Client: The target is a DUF5615 domain-containing protein from Chloracidobacterium.

Target sequence: MKFLADESVDRPIVERLRQEGHQVLYIAELKPGIPDDAVLNLANQETALLLTTDKDFGELVFRQRLHMHGVILIRLAGVTPVRKAELVALAVREHLSELPRSFAVIMPGIFRVRRVSE

Starting minibinder: QASEYIEAYLFWLESILENDDFESAEEMRDYFVSQLEILLELLKDEGYDEDDIEFIEDEIKIAEESDSDDIEKAYELIMELFEEIIERFLQ

Consultant: Every structure here is modelled, and every effect on binding comes from computation rather than experiment.

Client: What does the binder replacement E4P do?

Consultant: It scores level with the starting design, which remains the incumbent, the best so far. Binder E4, in helix 1, hydrogen-bonds to target S117. Proline gives up those bonds, so they appear dispensable.

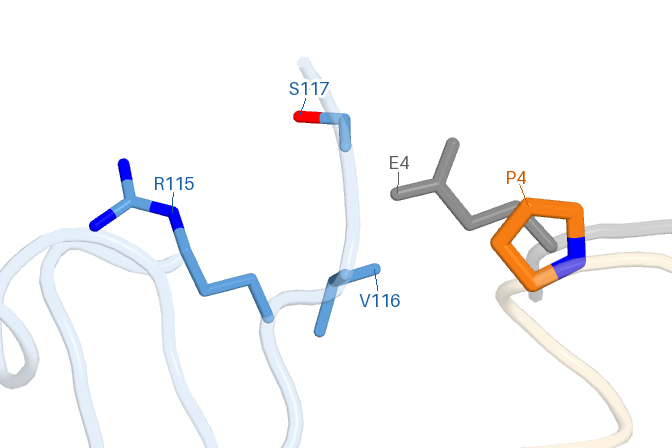
E4P near target R115, V116 and S117, with the old side chain gray, the new one orange and target residues blue. In every panel, a dashed line is a polar contact in that particular model; only those that persist from model to model count as bonds in the text.

Client: And Y9L with E80S?

Consultant: The pair comes out ahead in the prediction and is kept. In helix 1, leucine rests against target F62 as tyrosine did, while binder Y5 loses its contact there. Position 80, in helix 4, has no lasting target contact. The smaller leucine may fit F62 better, but neither replacement is tested alone.

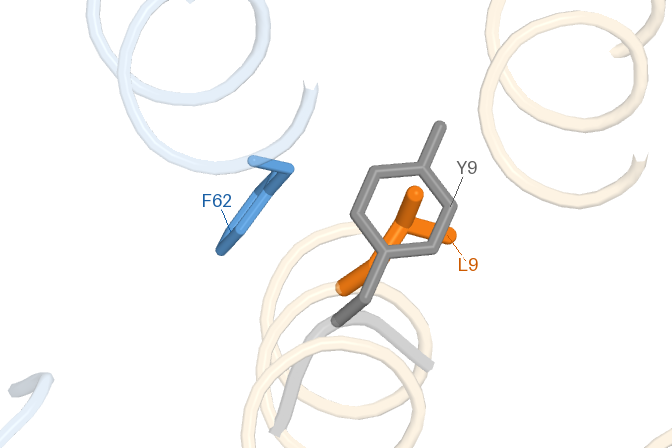
Y9L beside target F62.

Client: How does I38Q fare?

Consultant: It underperforms in silico. Binder I38, in helix 2, lies against target E59 and R63. Glutamine keeps only E59, and binder E41 loses its salt bridge to R63. A hydrophobic side chain probably suits the carbon stems of these charged residues.

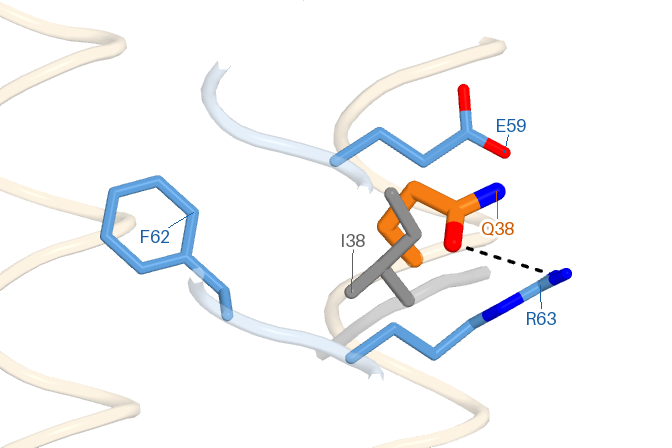
I38Q with target E59, F62 and R63.

Client: What about I16W and E18D?

Consultant: Together they score below the incumbent. In helix 1, tryptophan retains target K55 and L73 and adds R75, but the shorter aspartate loses the salt bridge to target R112. Binder N19 also leaves target M107. This variant cannot apportion the blame.

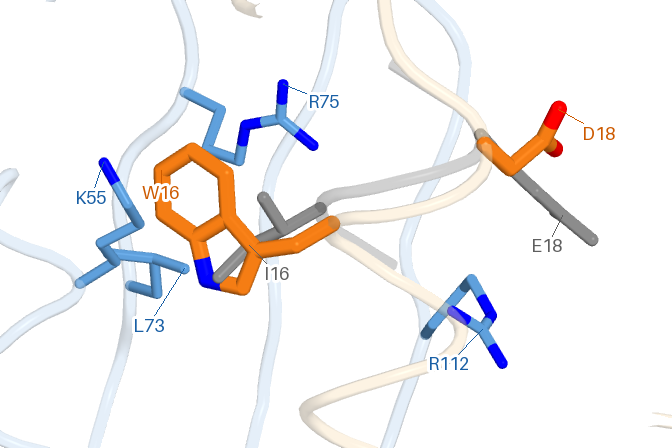
I16W and E18D with target K55, L73, R75 and R112.

Client: What happens with S34R?

Consultant: It is expected to enhance affinity and joins the incumbent. Serine, in helix 2, only grazes target E59, whereas arginine forms salt bridges with target D56 and E59. Its length and positive charge seem well matched to this acidic stretch of helix.

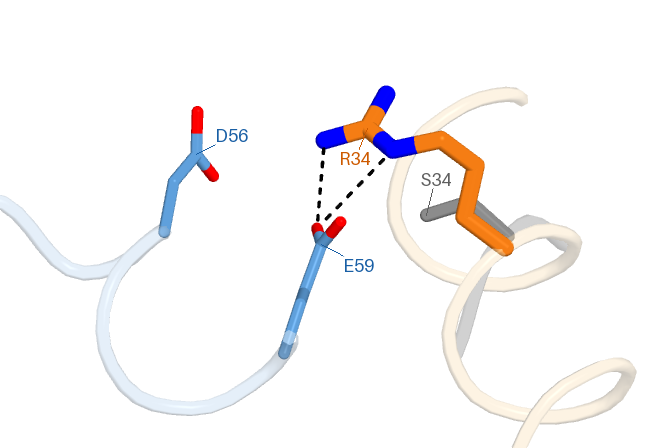
S34R beside target D56 and E59.

Client: And I16W by itself?

Consultant: That scores far below the incumbent. Isoleucine here contacts target K55, and tryptophan again extends to L73 and R75. The added contacts do not explain the loss, though the large ring may crowd the site.

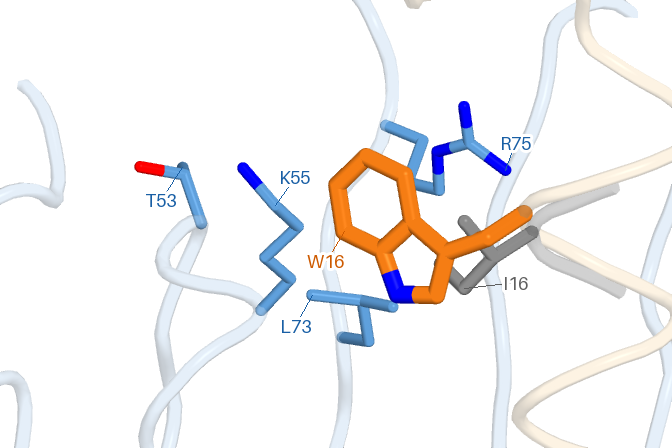
I16W among target T53, K55, L73 and R75.

Client: How do N19A and Q35Y compare?

Consultant: They make no appreciable predicted difference and are not kept. Alanine, in helix 1, retains target M107 and adds R75. Binder Q35, in helix 2, hydrogen-bonds to target E59; tyrosine bonds to the backbone of target K55 and E59 and also meets G58 and F62. Broader contact brings no net gain.

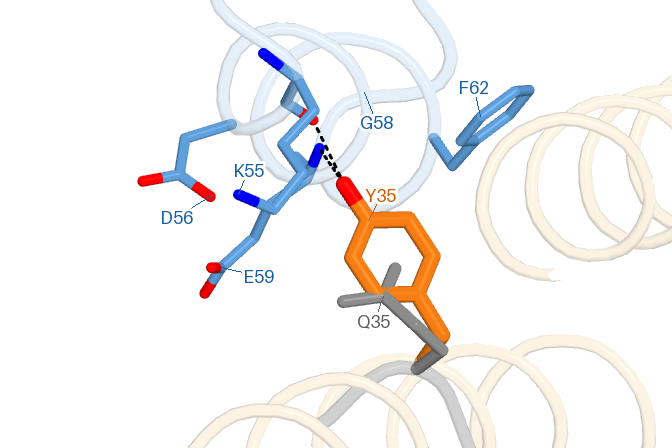
Q35Y with target K55, D56, G58, E59 and F62.

Client: What about E7D with N19D?

Consultant: This variant outperforms the incumbent in silico and replaces it. Binder D7, in helix 1, preserves the salt bridge to target R114. Binder D19 stays against target M107 and gains a salt bridge to R75. That new charge pair is a plausible cause, although it is not isolated.

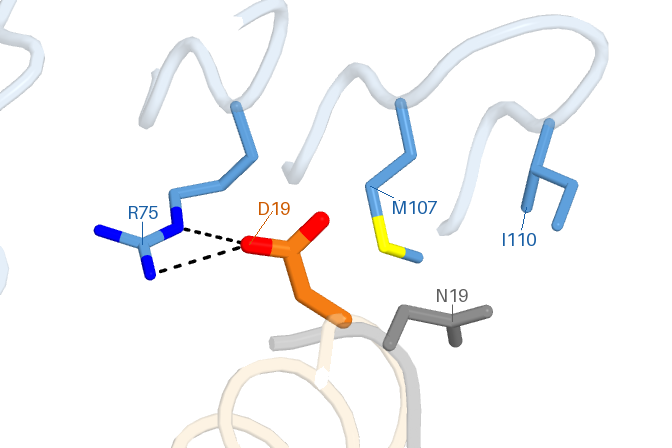
N19D near target R75, M107 and I110.

Client: And Q35M with L42I?

Consultant: The combination is predicted to be damaging. Methionine still touches target E59 but loses the hydrogen bond. Isoleucine, in helix 2, contacts target R65 as leucine did, while binder Y5 loses its hold on target R65 and L66. Either replacement could be responsible.

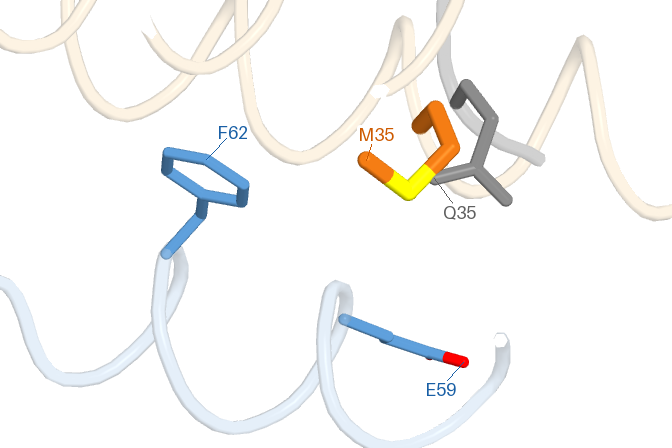
Q35M beside target E59 and F62.

Client: What do D7N and D45N do?

Consultant: They are expected to reduce affinity. Binder D7 forms a salt bridge with target R114, and binder D45, in helix 2, with target R65. The asparagines hardly reach either arginine. Since size changes little, charge probably matters at one or both positions.

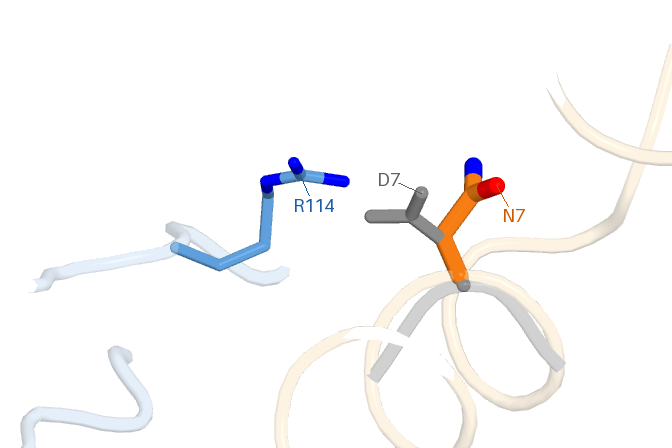
D7N beside target R114.

Client: Suppose E4P accompanies Q35M?

Consultant: That is predicted to be tolerated, and the incumbent stays. Proline loses the hydrogen bond to target S117. Methionine loses its own to target E59, but this time also reaches F62, a hydrophobic contact that may compensate.

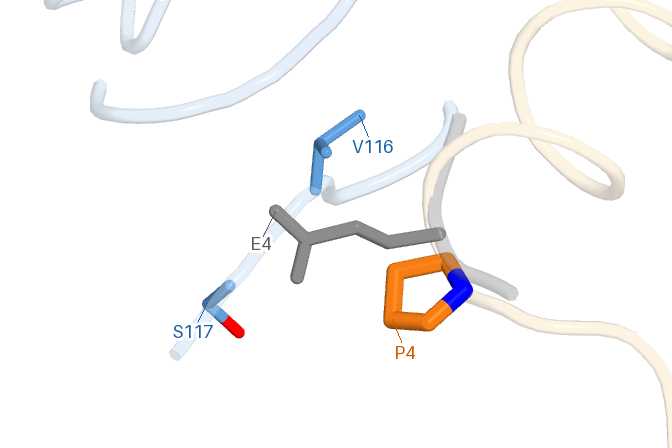
E4P near target V116 and S117.

Client: How about E4Q and D7E?

Consultant: They roughly tie with the incumbent in the prediction and are set aside. Glutamine preserves the hydrogen bond to the backbone of target S117, and glutamate the salt bridge to target R114. Either acid seems to serve at position 7.

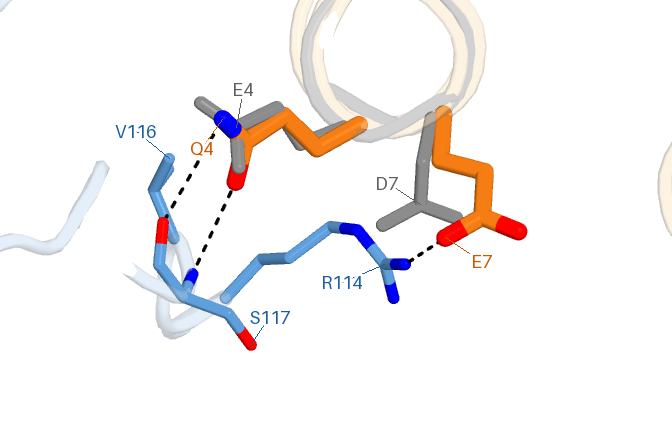
E4Q and D7E with target R114, V116 and S117.

Client: And W12Q with D45W?

Consultant: The pair comes out far behind in the prediction. Binder W12, in helix 1, nestles among target K55, G58, F62, V71, L73 and F103. Glutamine keeps a hydrogen bond to the K55 backbone but otherwise meets only F62 and L73. Binder W45 stays against target R65 without the salt bridge. Underfilling the hydrophobic pocket is probably the larger cost, though the effects are not separated.

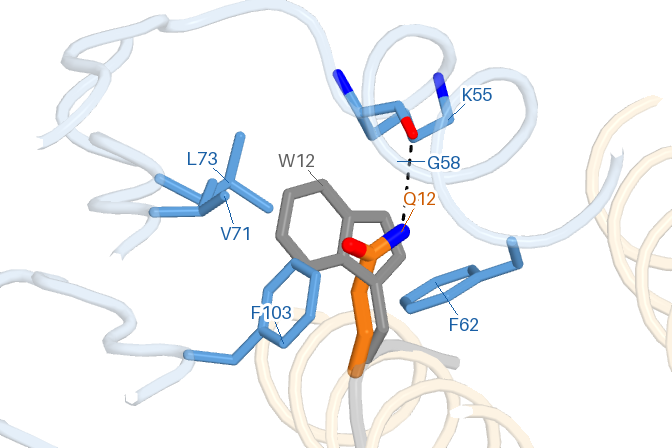
W12Q among target K55, G58, F62, V71, L73 and F103.

Client: What does E18N change?

Consultant: Predicted affinity is essentially unchanged, so the binder keeps E18. In this incumbent the glutamate only brushes target R112, and asparagine has no persistent contact, so there seems little to lose.

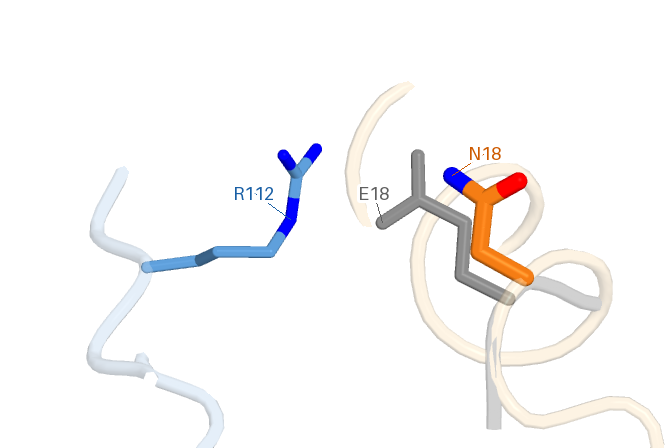
E18N near target R112.

Client: How do A8K and Q35T fare?

Consultant: They underperform in silico. Lysine keeps alanine's helix 1 contacts with target F62 and F103, but puts a long, charged side chain on a hydrophobic surface. Threonine loses glutamine's contact with target E59 altogether. Either could hurt.

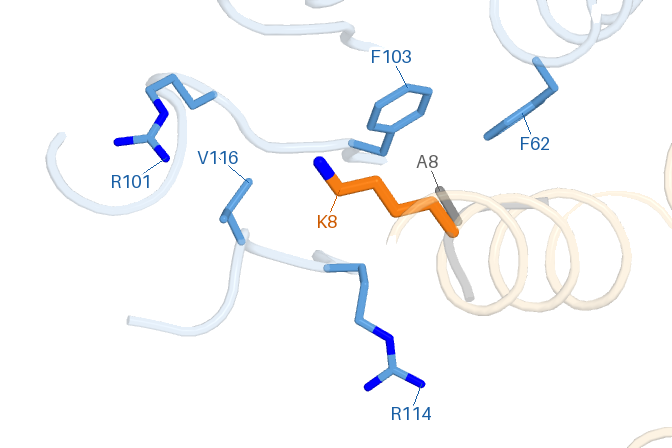
A8K with target F62, R101, F103, R114 and V116.

Client: What about D19F and R34N?

Consultant: This variant scores below the incumbent. Phenylalanine lies against target M107 and I110 but forfeits the salt bridge to R75. Asparagine offers a hydrogen bond to target E59 in place of arginine's salt bridges to D56 and E59. The new contacts apparently cannot make up for the lost charge pairs.

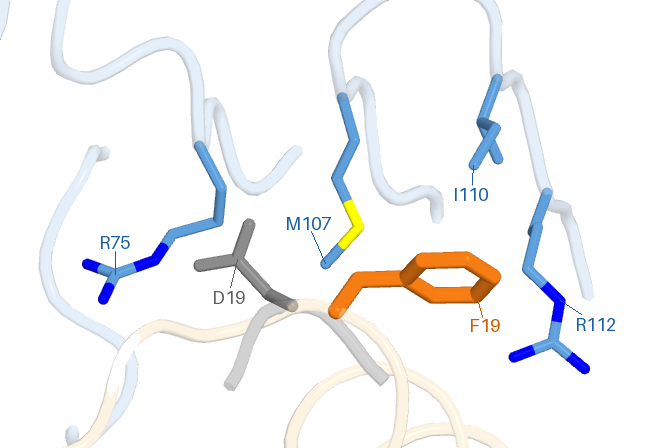
D19F near target R75, M107, I110 and R112.

Client: And Y5A with Q35M?

Consultant: The pair is predicted to be advantageous, and both are carried forward. Binder Y5, in helix 1, hydrogen-bonds to the backbone of target R65 and L66, whereas alanine merely skims F62. Methionine trades glutamine's hydrogen bond for contact spanning target E59 and F62. Since Q35M brings no gain in its other pairings, removing the tyrosine may contribute, but the contacts do not show how.

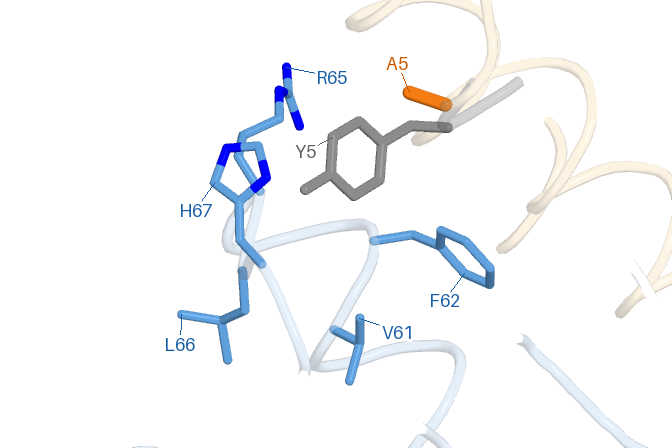
Y5A with target V61, F62, R65, L66 and H67.

Client: What happens with F11L and Y31L?

Consultant: They are expected to reduce affinity sharply. Binder F11, in helix 1, covers target strand residues F103, V105, R112, V113 and R114; leucine loses F103 and V105. In helix 2, binder Y31 leans on target K55, whereas leucine only grazes D56. One or both aromatic rings seem to supply coverage that leucine cannot.

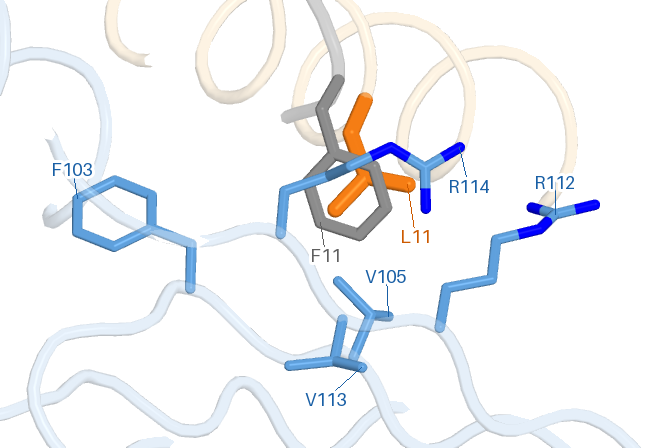
F11L with target F103, V105, R112, V113 and R114.

Client: How about L40A and E65G?

Consultant: They score on a par with the incumbent and are not adopted. These binder positions, in helices 2 and 3, make no sustained target contact before or after, which probably explains the indifference.

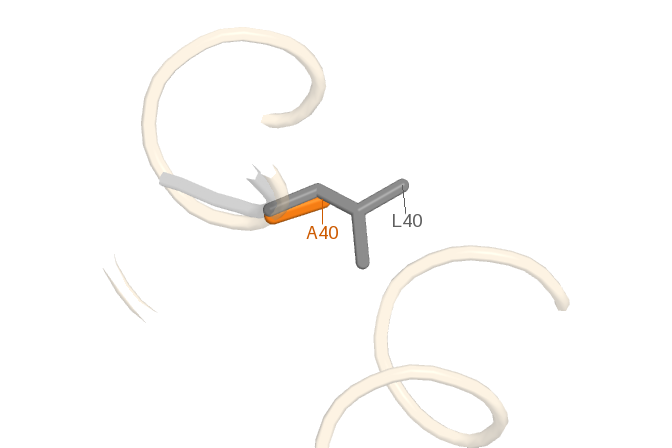
L40A, with no target residue close enough to be drawn.

Client: Which design is best overall?

Consultant: The one carrying Y5A, E7D, Y9L, N19D, S34R, Q35M and E80S. It comes out far ahead of the start in the prediction, with a confidently modelled interface.

Its sequence: QASEAIDALLFWLESILEDDDFESAEEMRDYFVRMLEILLELLKDEGYDEDDIEFIEDEIKIAEESDSDDIEKAYELIMSLFEEIIERFLQ

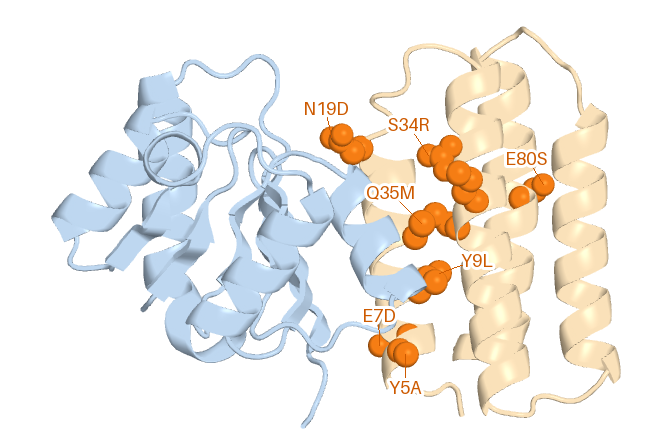
The whole final complex, with the target pale blue, the binder pale orange and side chains that differ from the start as orange spheres.

Client: What does this target want from a binder?

Consultant: The predictions favor a hydrophobic center ringed by complementary charges. In binder helix 1, W12 fills the pocket around target F62, V71, L73 and F103, and F11 covers the neighboring strands. Both positions appear to want large aromatics. The binder's small A8 and aliphatic L9, M35 and I38 surround target F62, while binder I16 and Y31 meet target K55.

Around the rim, the predictions favor acids at binder positions 7, 19 and 45, facing target R114, R75 and R65 respectively. They also favor arginine at 34, facing target D56 and E59, the only gain traced to a single replacement. Binder positions 4, 18, 40 and 65 look permissive.

They disfavor tryptophan at 16 and glutamine at 38. Paired replacements also caution, less directly, against shrinking the aromatics at 11, 12 and 31, placing lysine at 8, or neutralizing the rim acids. Extra contacts alone do not promise higher predicted affinity; size and charge apparently have to suit the site.